Engineer: The target is an XRE family transcriptional regulator from Streptosporangiales: MPTSPSSSAQVARQQLGDQLRNMRRDARLTGREFARQAGWADATNVTKVEKAQRTITPDHVRLWCRICGQPPEREAELLAEQESVSQMWQTYAQLAKSAGGGLKARQERLRDRYWRVKRQRTYQTKVIPGLLQTEAMMTFYLTQARVEQHLERDDVAEAVIARMDRQGALNRLDALWGFILEEDVLWYRPGPADVHREQLRYLINMIDSGRQNIFLGVIPRDIDRHGVIPGEAFIMDDDTLVTVELISGYLRLTRPDEIRMYGEAWDRLLSIAVHGRQARYLMERALGALG

The starting design is an 84-residue minibinder: SKISEKAKNILQVVMFIEVNLEVVLKLAKEAKEIIKKEGSSKEIKELIEATEEVIEEAEEKIANGEPFIDIEAYLKLAEKKQKQ

A model of the two together, with the target as the first chain:
Amino acid sequence: MPTSPSSSAQVARQQLGDQLRNMRRDARLTGREFARQAGWADATNVTKVEKAQRTITPDHVRLWCRICGQPPEREAELLAEQESVSQMWQTYAQLAKSAGGGLKARQERLRDRYWRVKRQRTYQTKVIPGLLQTEAMMTFYLTQARVEQHLERDDVAEAVIARMDRQGALNRLDALWGFILEEDVLWYRPGPADVHREQLRYLINMIDSGRQNIFLGVIPRDIDRHGVIPGEAFIMDDDTLVTVELISGYLRLTRPDEIRMYGEAWDRLLSIAVHGRQARYLMERALGALG
Amino acid sequence: SKISEKAKNILQVVMFIEVNLEVVLKLAKEAKEIIKKEGSSKEIKELIEATEEVIEEAEEKIANGEPFIDIEAYLKLAEKKQKQ
Repeated sequence: MPTSPSSSAQVARQQLGDQLRNMRRDARLTGREFARQAGWADATNVTKVEKAQRTITPDHVRLWCRICGQPPEREAELLAEQESVSQMWQTYAQLAKSAGGGLKARQERLRDRYWRVKRQRTYQTKVIPGLLQTEAMMTFYLTQARVEQHLERDDVAEAVIARMDRQGALNRLDALWGFILEEDVLWYRPGPADVHREQLRYLINMIDSGRQNIFLGVIPRDIDRHGVIPGEAFIMDDDTLVTVELISGYLRLTRPDEIRMYGEAWDRLLSIAVHGRQARYLMERALGALG
Repeated sequence: SKISEKAKNILQVVMFIEVNLEVVLKLAKEAKEIIKKEGSSKEIKELIEATEEVIEEAEEKIANGEPFIDIEAYLKLAEKKQKQ
């Protein structure tokens, strides 16, 4: 069974909590003695923070370092780690509560990502990748996201414009863009048939354009996969970042050992994907079924 | 096209392998040998050179225990492949 992306976030939170616990134990403080110095009624909050059973905040890091007598350079290291852990998992409910949580702002925050990266790989199992979406498909998906996430601000049209501007990154000659789609992505029809027809024609045209900086692969439904199990969809930037979108939010993974695991998964998926003429054929079949 | 679809397809896959550098080596060497049999134009020689740079980079990274090929080798390969 592949490891859930949420379990990676929990491991990172637990590792930070373990460092706080070890710091306290190295200072020879019991949980009760620490709680007394923290001004808490008992050790319950100490235990919850150290076991990552509640969010570890920057104030918690500062408090542990102060009580345990840690030098400023160690505190700065832990604050940087806390920042990384806190950004690893973000929920859409939390983003909606903050100012600028609309769809346009989300698209704009991602712009630097696509203009900085030198090689991005995207694996998708259920939806057309955003970089490959037509304007009509973007409008459909962003409208659904607004509804599903209960966003009161209707900035779908503005978000589509921002996403289309971001797609200009595909034209960069100093970047490589890899896409692997499970074949089912071509067949799912969550929206109007005309929108899906246009979307499939766009993918076929991309293959026909012969662009060397884009790999567009499809894993056929009816092959022997040789044990290659489909996992979650992900986007991998160079060797530095993996993101995973979930219904309730997304994960940002930056640890080298996790990135390597996703690189290994990518290579396995690549080994069974078809591209070029064979991928085009699969797209033509899906297009033809739409009548 | 000046080179076969087989060579083009192999090189396209090579540029997107992430960590399996032994597979990069195997496939890049295979593509190089196919390309050498298909011609000797200036453009083909430049493509062979770009492919050789990927091979050398992979050999160096394997020898050093480093996980990733320098992206500039792949970008140069993509540029030269485009001219085919």

Where do they meet?

Analyst: The binder's first helix lies against target strand residues Leu176 to Gly178, Ile214 and Phe215. The following loop meets the target's Arg119, Arg121 and the helix bearing Asp267, while the binder's fourth helix reaches from target Lys118 to Gln212. None of these binders has been made or assayed, so structures and outcomes alike are predictions. Each round is compared with the reference, the best design so far.

Engineer: What happens with aspartate in place of the binder's Tyr74?

Analyst: It comes out far behind in the prediction. Tyr74, on the fourth helix, rests against target Arg119, and with aspartate the binder has no reliable placement. A negative charge might seem suited to arginine, but it apparently cannot replace the broad ring.

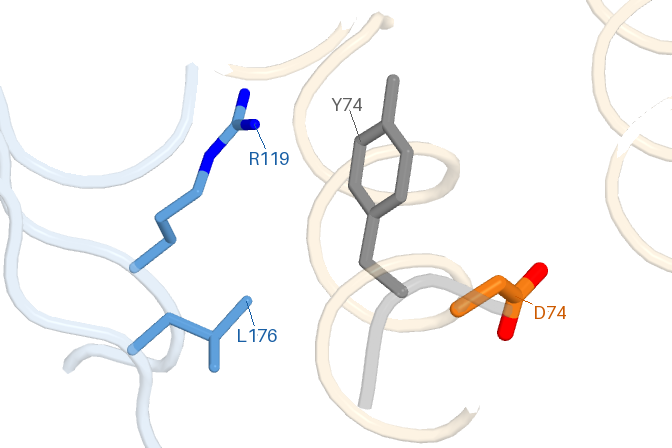
Aspartate (orange) in place of Tyr74 (gray), overlaid on the earlier pose, with target Arg119 and Leu176 in blue. In every panel, a dashed line is a polar contact in that particular model; the text goes by what most predictions agree on, which may be fewer bonds.

Engineer: And arginine in place of Asn20?

Analyst: That swap is predicted to be strongly deleterious. Asn20, in the binder's loop, makes a backbone hydrogen bond with target Asp267. The variant's position is too uncertain to assign contacts, though asparagine may support a loop shape that arginine does not.

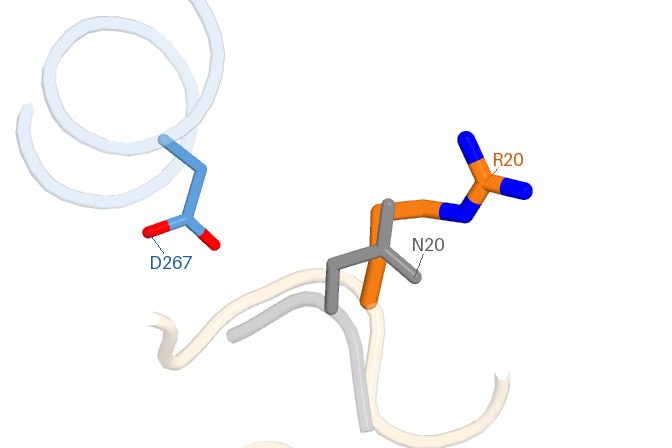
Arginine in place of Asn20, overlaid on the earlier pose beside target Asp267.

Engineer: What about threonine in place of Ile17?

Analyst: The modelled interaction gets stronger, and this becomes the reference. Ile17, in the same loop, has a backbone hydrogen bond with target Arg119, whereas threonine here only brushes Arg119, Asp267 and Leu270. Binder Glu72 also loses its salt bridge to target Lys118. The contacts don't explain the gain, but a smaller, polar residue may sit more comfortably near Asp267.

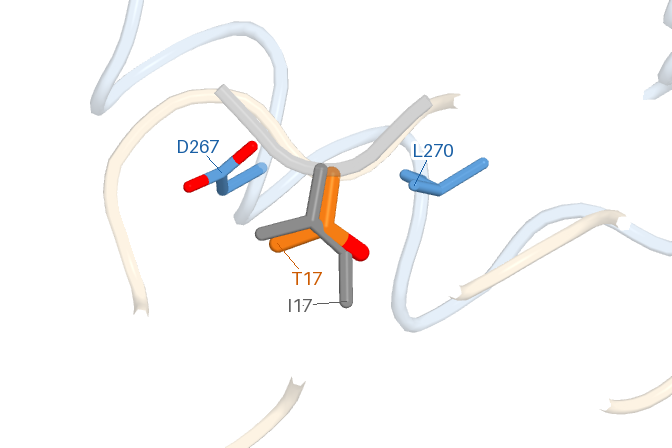
Threonine in place of Ile17, with target Asp267 and Leu270.

Engineer: How does glutamine in place of Tyr74 fare?

Analyst: The modelled interaction gets much weaker. The ring that leans on target Arg119 is gone, and again no dependable complex emerges. Since a neutral replacement suffers as an acidic one does, losing the aromatic surface is the likely problem.

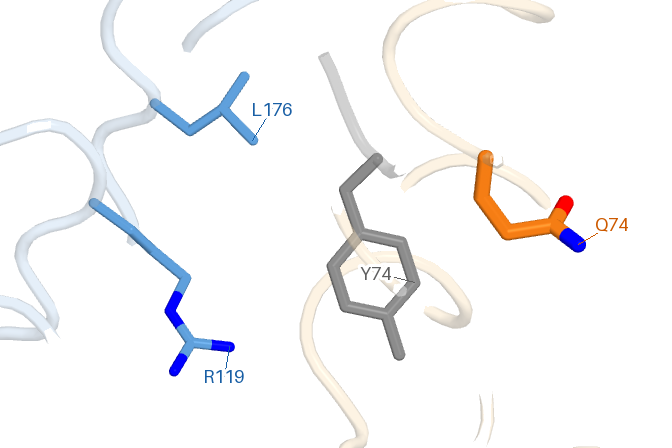
Glutamine in place of Tyr74, with target Arg119 and Leu176.

Engineer: Serine in place of Glu18?

Analyst: Serine comes out ahead in the prediction and joins Thr17 in the reference. In the loop, Glu18 forms salt bridges with target Arg119 and Arg121 and touches Met236. Serine gives those up, hydrogen-bonds to Arg121, and keeps the Gly263 contact and the backbone bond with Asp267. Perhaps a compact hydroxyl fits this spot better than a long, charged side chain that must shed water.

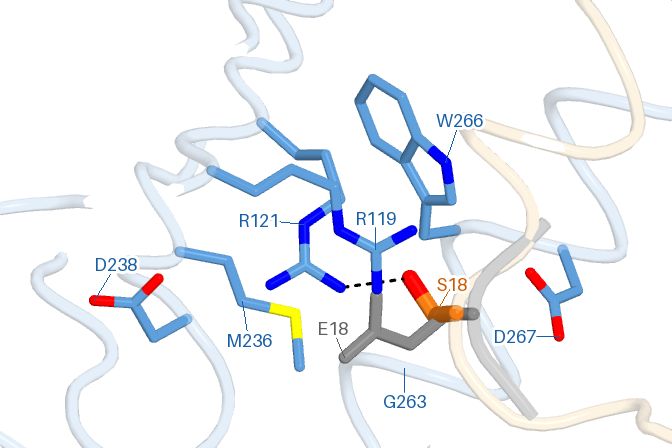
Serine in place of Glu18, among target residues including Arg119, Arg121, Gly263 and Asp267.

Engineer: What does asparagine in place of Thr17 do?

Analyst: It falls far behind in the prediction. In the current reference, Thr17 makes a backbone hydrogen bond with target Arg119, and asparagine keeps it. Binder Asn9 even adds a backbone bond with target His275, so the contacts leave the drop unexplained. Threonine and isoleucine both branch next to the backbone, which may help shape this loop.

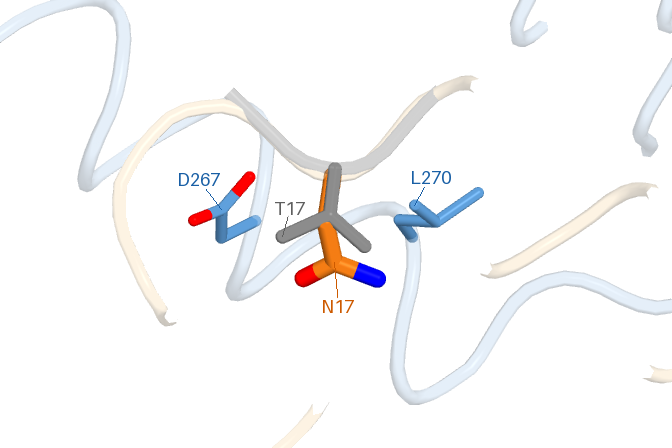
Asparagine in place of Thr17, near target Asp267 and Leu270.

Engineer: And glutamine in place of Ala78?

Analyst: The swap is predicted to be deleterious. Ala78, on the fourth helix, just grazes target Leu176 and Gln212. Glutamine reaches Asn213 and hydrogen-bonds to the backbone of Ala175. Other contacts appear along the binder's first helix, but its Phe16 leaves target Ile214, and its loop loses the Thr17 bond to Arg119 and the Ser18 bond to Arg121. The extra bulk may shift the binder at the loop's expense.

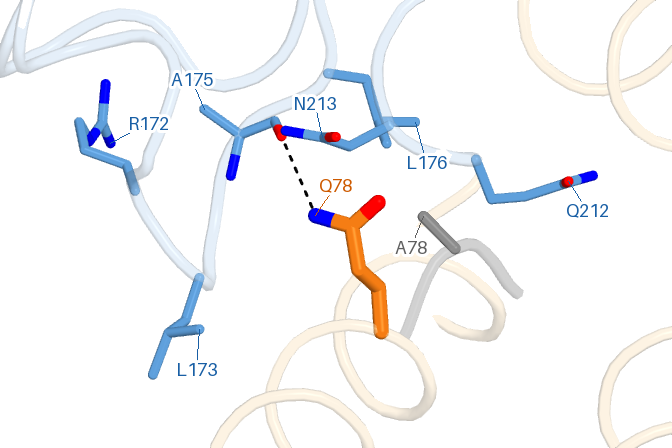
Glutamine in place of Ala78, with the old binder overlaid on the new pose near target Ala175, Leu176, Gln212 and Asn213.

Engineer: What about arginine in place of Lys81?

Analyst: The modelled interaction weakens. Lys81, on the fourth helix, both lies against target Gln212 and hydrogen-bonds to it. Arginine keeps only the bond, and binder Phe16 loses touch with target Ile214. The charge is unchanged, so shape is the likelier cause.

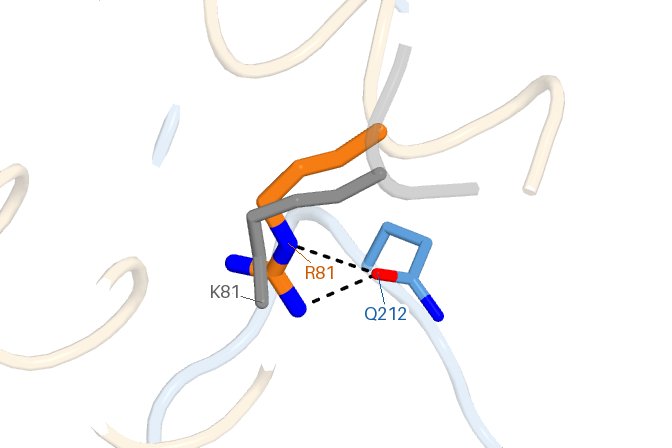
Arginine in place of Lys81, beside target Gln212.

Engineer: Phenylalanine in place of Leu75?

Analyst: That comes out behind in the prediction. Leu75, also on the fourth helix, nestles against target Asp174, Ala175 and Leu176. Phenylalanine trades Ala175 for Lys118, while binder Ile71 loses contact with Lys118 and binder Tyr74 with Arg119. The larger ring seems to crowd its neighbours off their partners.

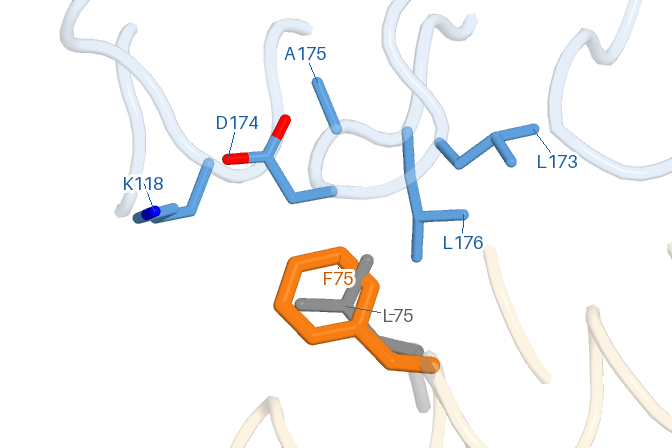
Phenylalanine in place of Leu75, with target Lys118 and Leu173 through Leu176.

Engineer: Suppose a round combines isoleucine in place of Gln12, methionine in place of Phe16 and phenylalanine in place of Leu75.

Analyst: Together they are predicted to be deleterious. On the first helix, Ile12 touches target Phe215 but cannot make glutamine's hydrogen bond to the Ile214 backbone. Met16 keeps most of the ring's contacts, apart from Ile214. Phe75 adds target Lys118, and binder Gln82 loses its bond to the target's Gln212 backbone. Phe75 is unfavorable alone, so the effects of the other swaps remain unclear.

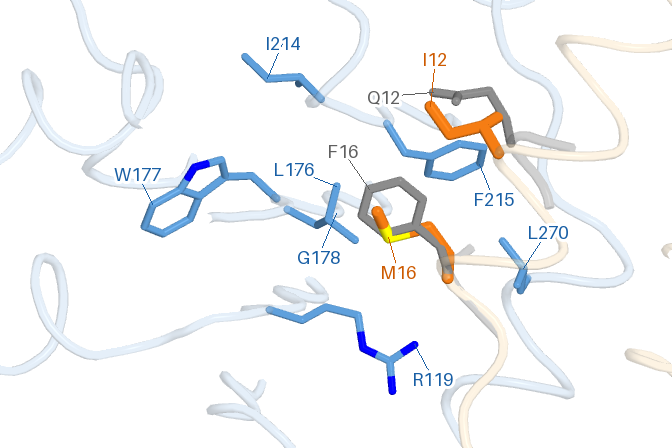
Methionine in place of Phe16 and isoleucine in place of Gln12, with target residues including Leu176, Trp177, Ile214 and Phe215.

Engineer: How about glutamine in place of Ile71?

Analyst: The modelled interaction gets weaker. Ile71, on the fourth helix, sits against target Lys118 and Arg119. Glutamine retains both, touches Asp238 and hydrogen-bonds to Arg119 and Asp239, while binder Asn9 slips off target His275. The new bonds may not repay the cost of taking an amide out of water.

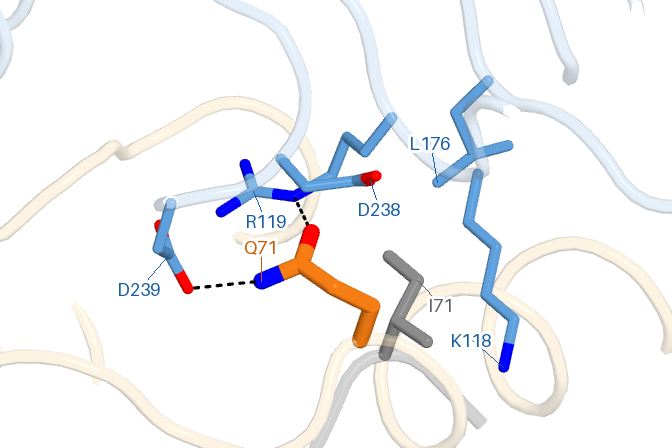
Glutamine in place of Ile71, with target Lys118, Arg119, Asp238 and Asp239.

Engineer: What comes of glycine in place of Pro67, valine in place of Ile71 and leucine in place of Lys81?

Analyst: The combination is predicted to be beneficial and becomes the reference. Pro67, in a binder loop, skims target Arg260, whereas glycine has no lasting contact. Val71 still meets target Lys118 and Arg119, and Leu81 lies against Gln212 without lysine's hydrogen bond. On the binder's first helix, Glu5 now reaches target Arg277, and Asn9 gains a backbone bond with His275. No swap is isolated, so none can take the credit.

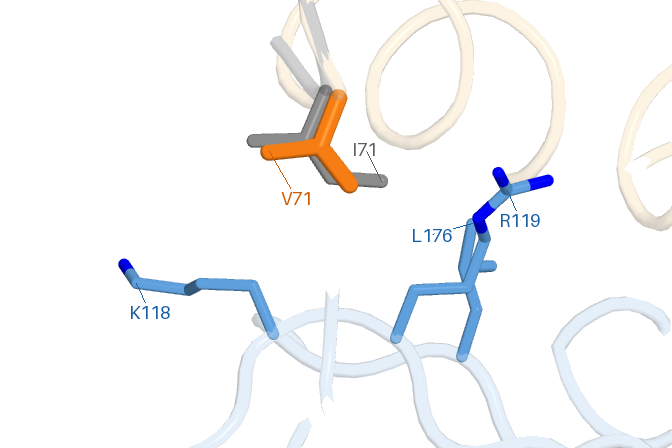
Valine in place of Ile71, with target Lys118, Arg119 and Leu176.

Engineer: Histidine in place of Phe68?

Analyst: It is predicted to be neutral, so the reference keeps phenylalanine. Either ring at this loop position rests against target Asp239, which suggests that added polarity offers little here.

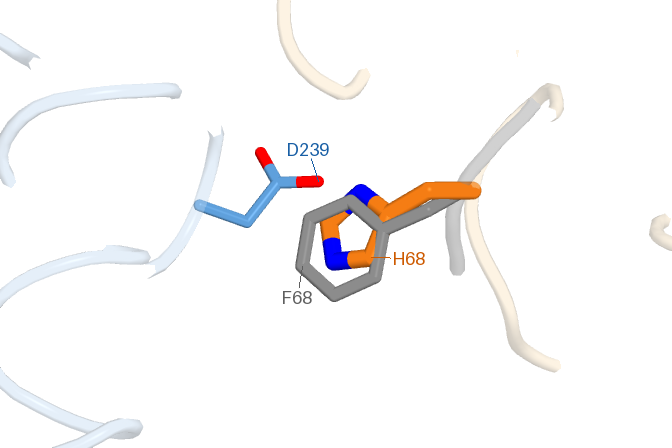
Histidine in place of Phe68, beside target Asp239.

Engineer: And leucine in place of Met15?

Analyst: The two come out about level in the prediction, and methionine stays. This first-helix residue bonds to target Arg119 through its backbone, which leucine can also do. Binder Ser18 gains contact with target Trp266, while binder Val71 loses contact with Arg119.

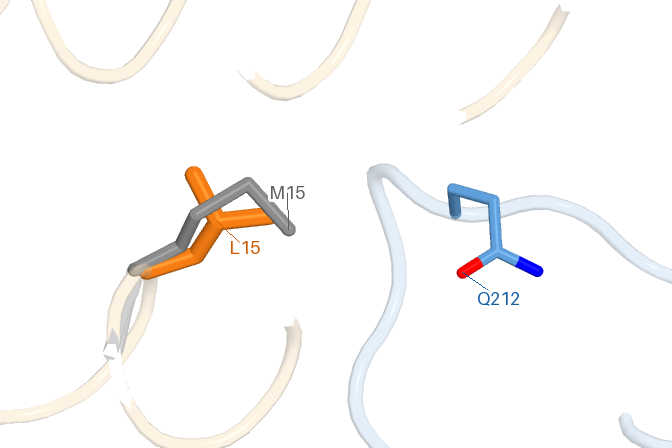
Leucine in place of Met15, near target Gln212.

Engineer: What about isoleucine in place of Leu11?

Analyst: The modelled interaction is essentially unchanged, and leucine stays. Neither side chain holds a contact with the target from this spot on the first helix, which probably explains the indifference.

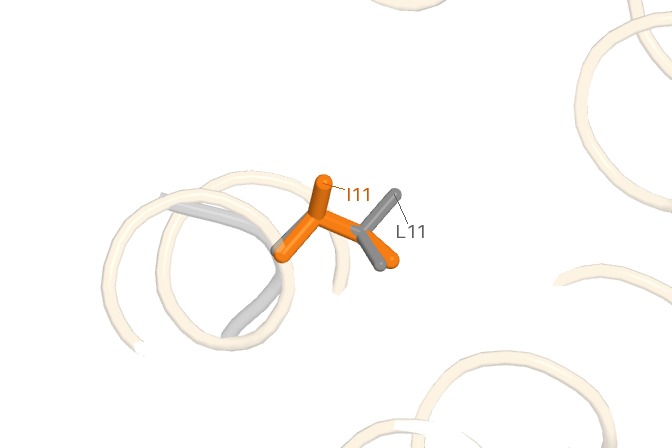
Isoleucine in place of Leu11, with no target residue near enough to show.

Engineer: Which design ranks highest overall?

Analyst: The one carrying Thr17, Ser18, Gly67, Val71 and Leu81, which comes out far ahead of the start in the prediction and has a confidently modelled interface: SKISEKAKNILQVVMFTSVNLEVVLKLAKEAKEIIKKEGSSKEIKELIEATEEVIEEAEEKIANGEGFIDVEAYLKLAEKLQKQ

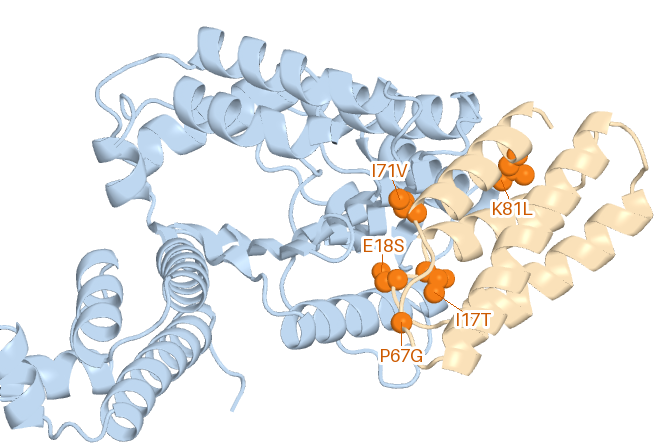
The final complex, with the target pale blue, the binder pale orange and side chains that differ from the start as orange spheres.

Engineer: So what does this target want from a binder?

Analyst: The favored model sets binder Phe16 against the target's strands at Leu176 to Gly178 and Phe215, with binder Gln12 and Gln82 bonding to target backbone nearby, though none of these is varied alone. The binder's loop holds target Arg119 and Asp267 through backbone bonds, and there the predictions favor small, branched threonine at 17, compact serine at 18 and asparagine at 20. On the fourth helix they favor aromatic tyrosine at 74, an aliphatic residue at 71, leucine at 75 and little bulk at 78. Gly67, Val71 and Leu81 are supported only as a set, while positions 11, 15 and 68 tolerate similar side chains.

The predictions argue most against aspartate or glutamine at 74, asparagine at 17 and arginine at 20. They also disfavor phenylalanine at 75, arginine at 81, and glutamine at 71 or 78 despite its new hydrogen bonds. At this site, fit appears to matter more than extra polar contacts.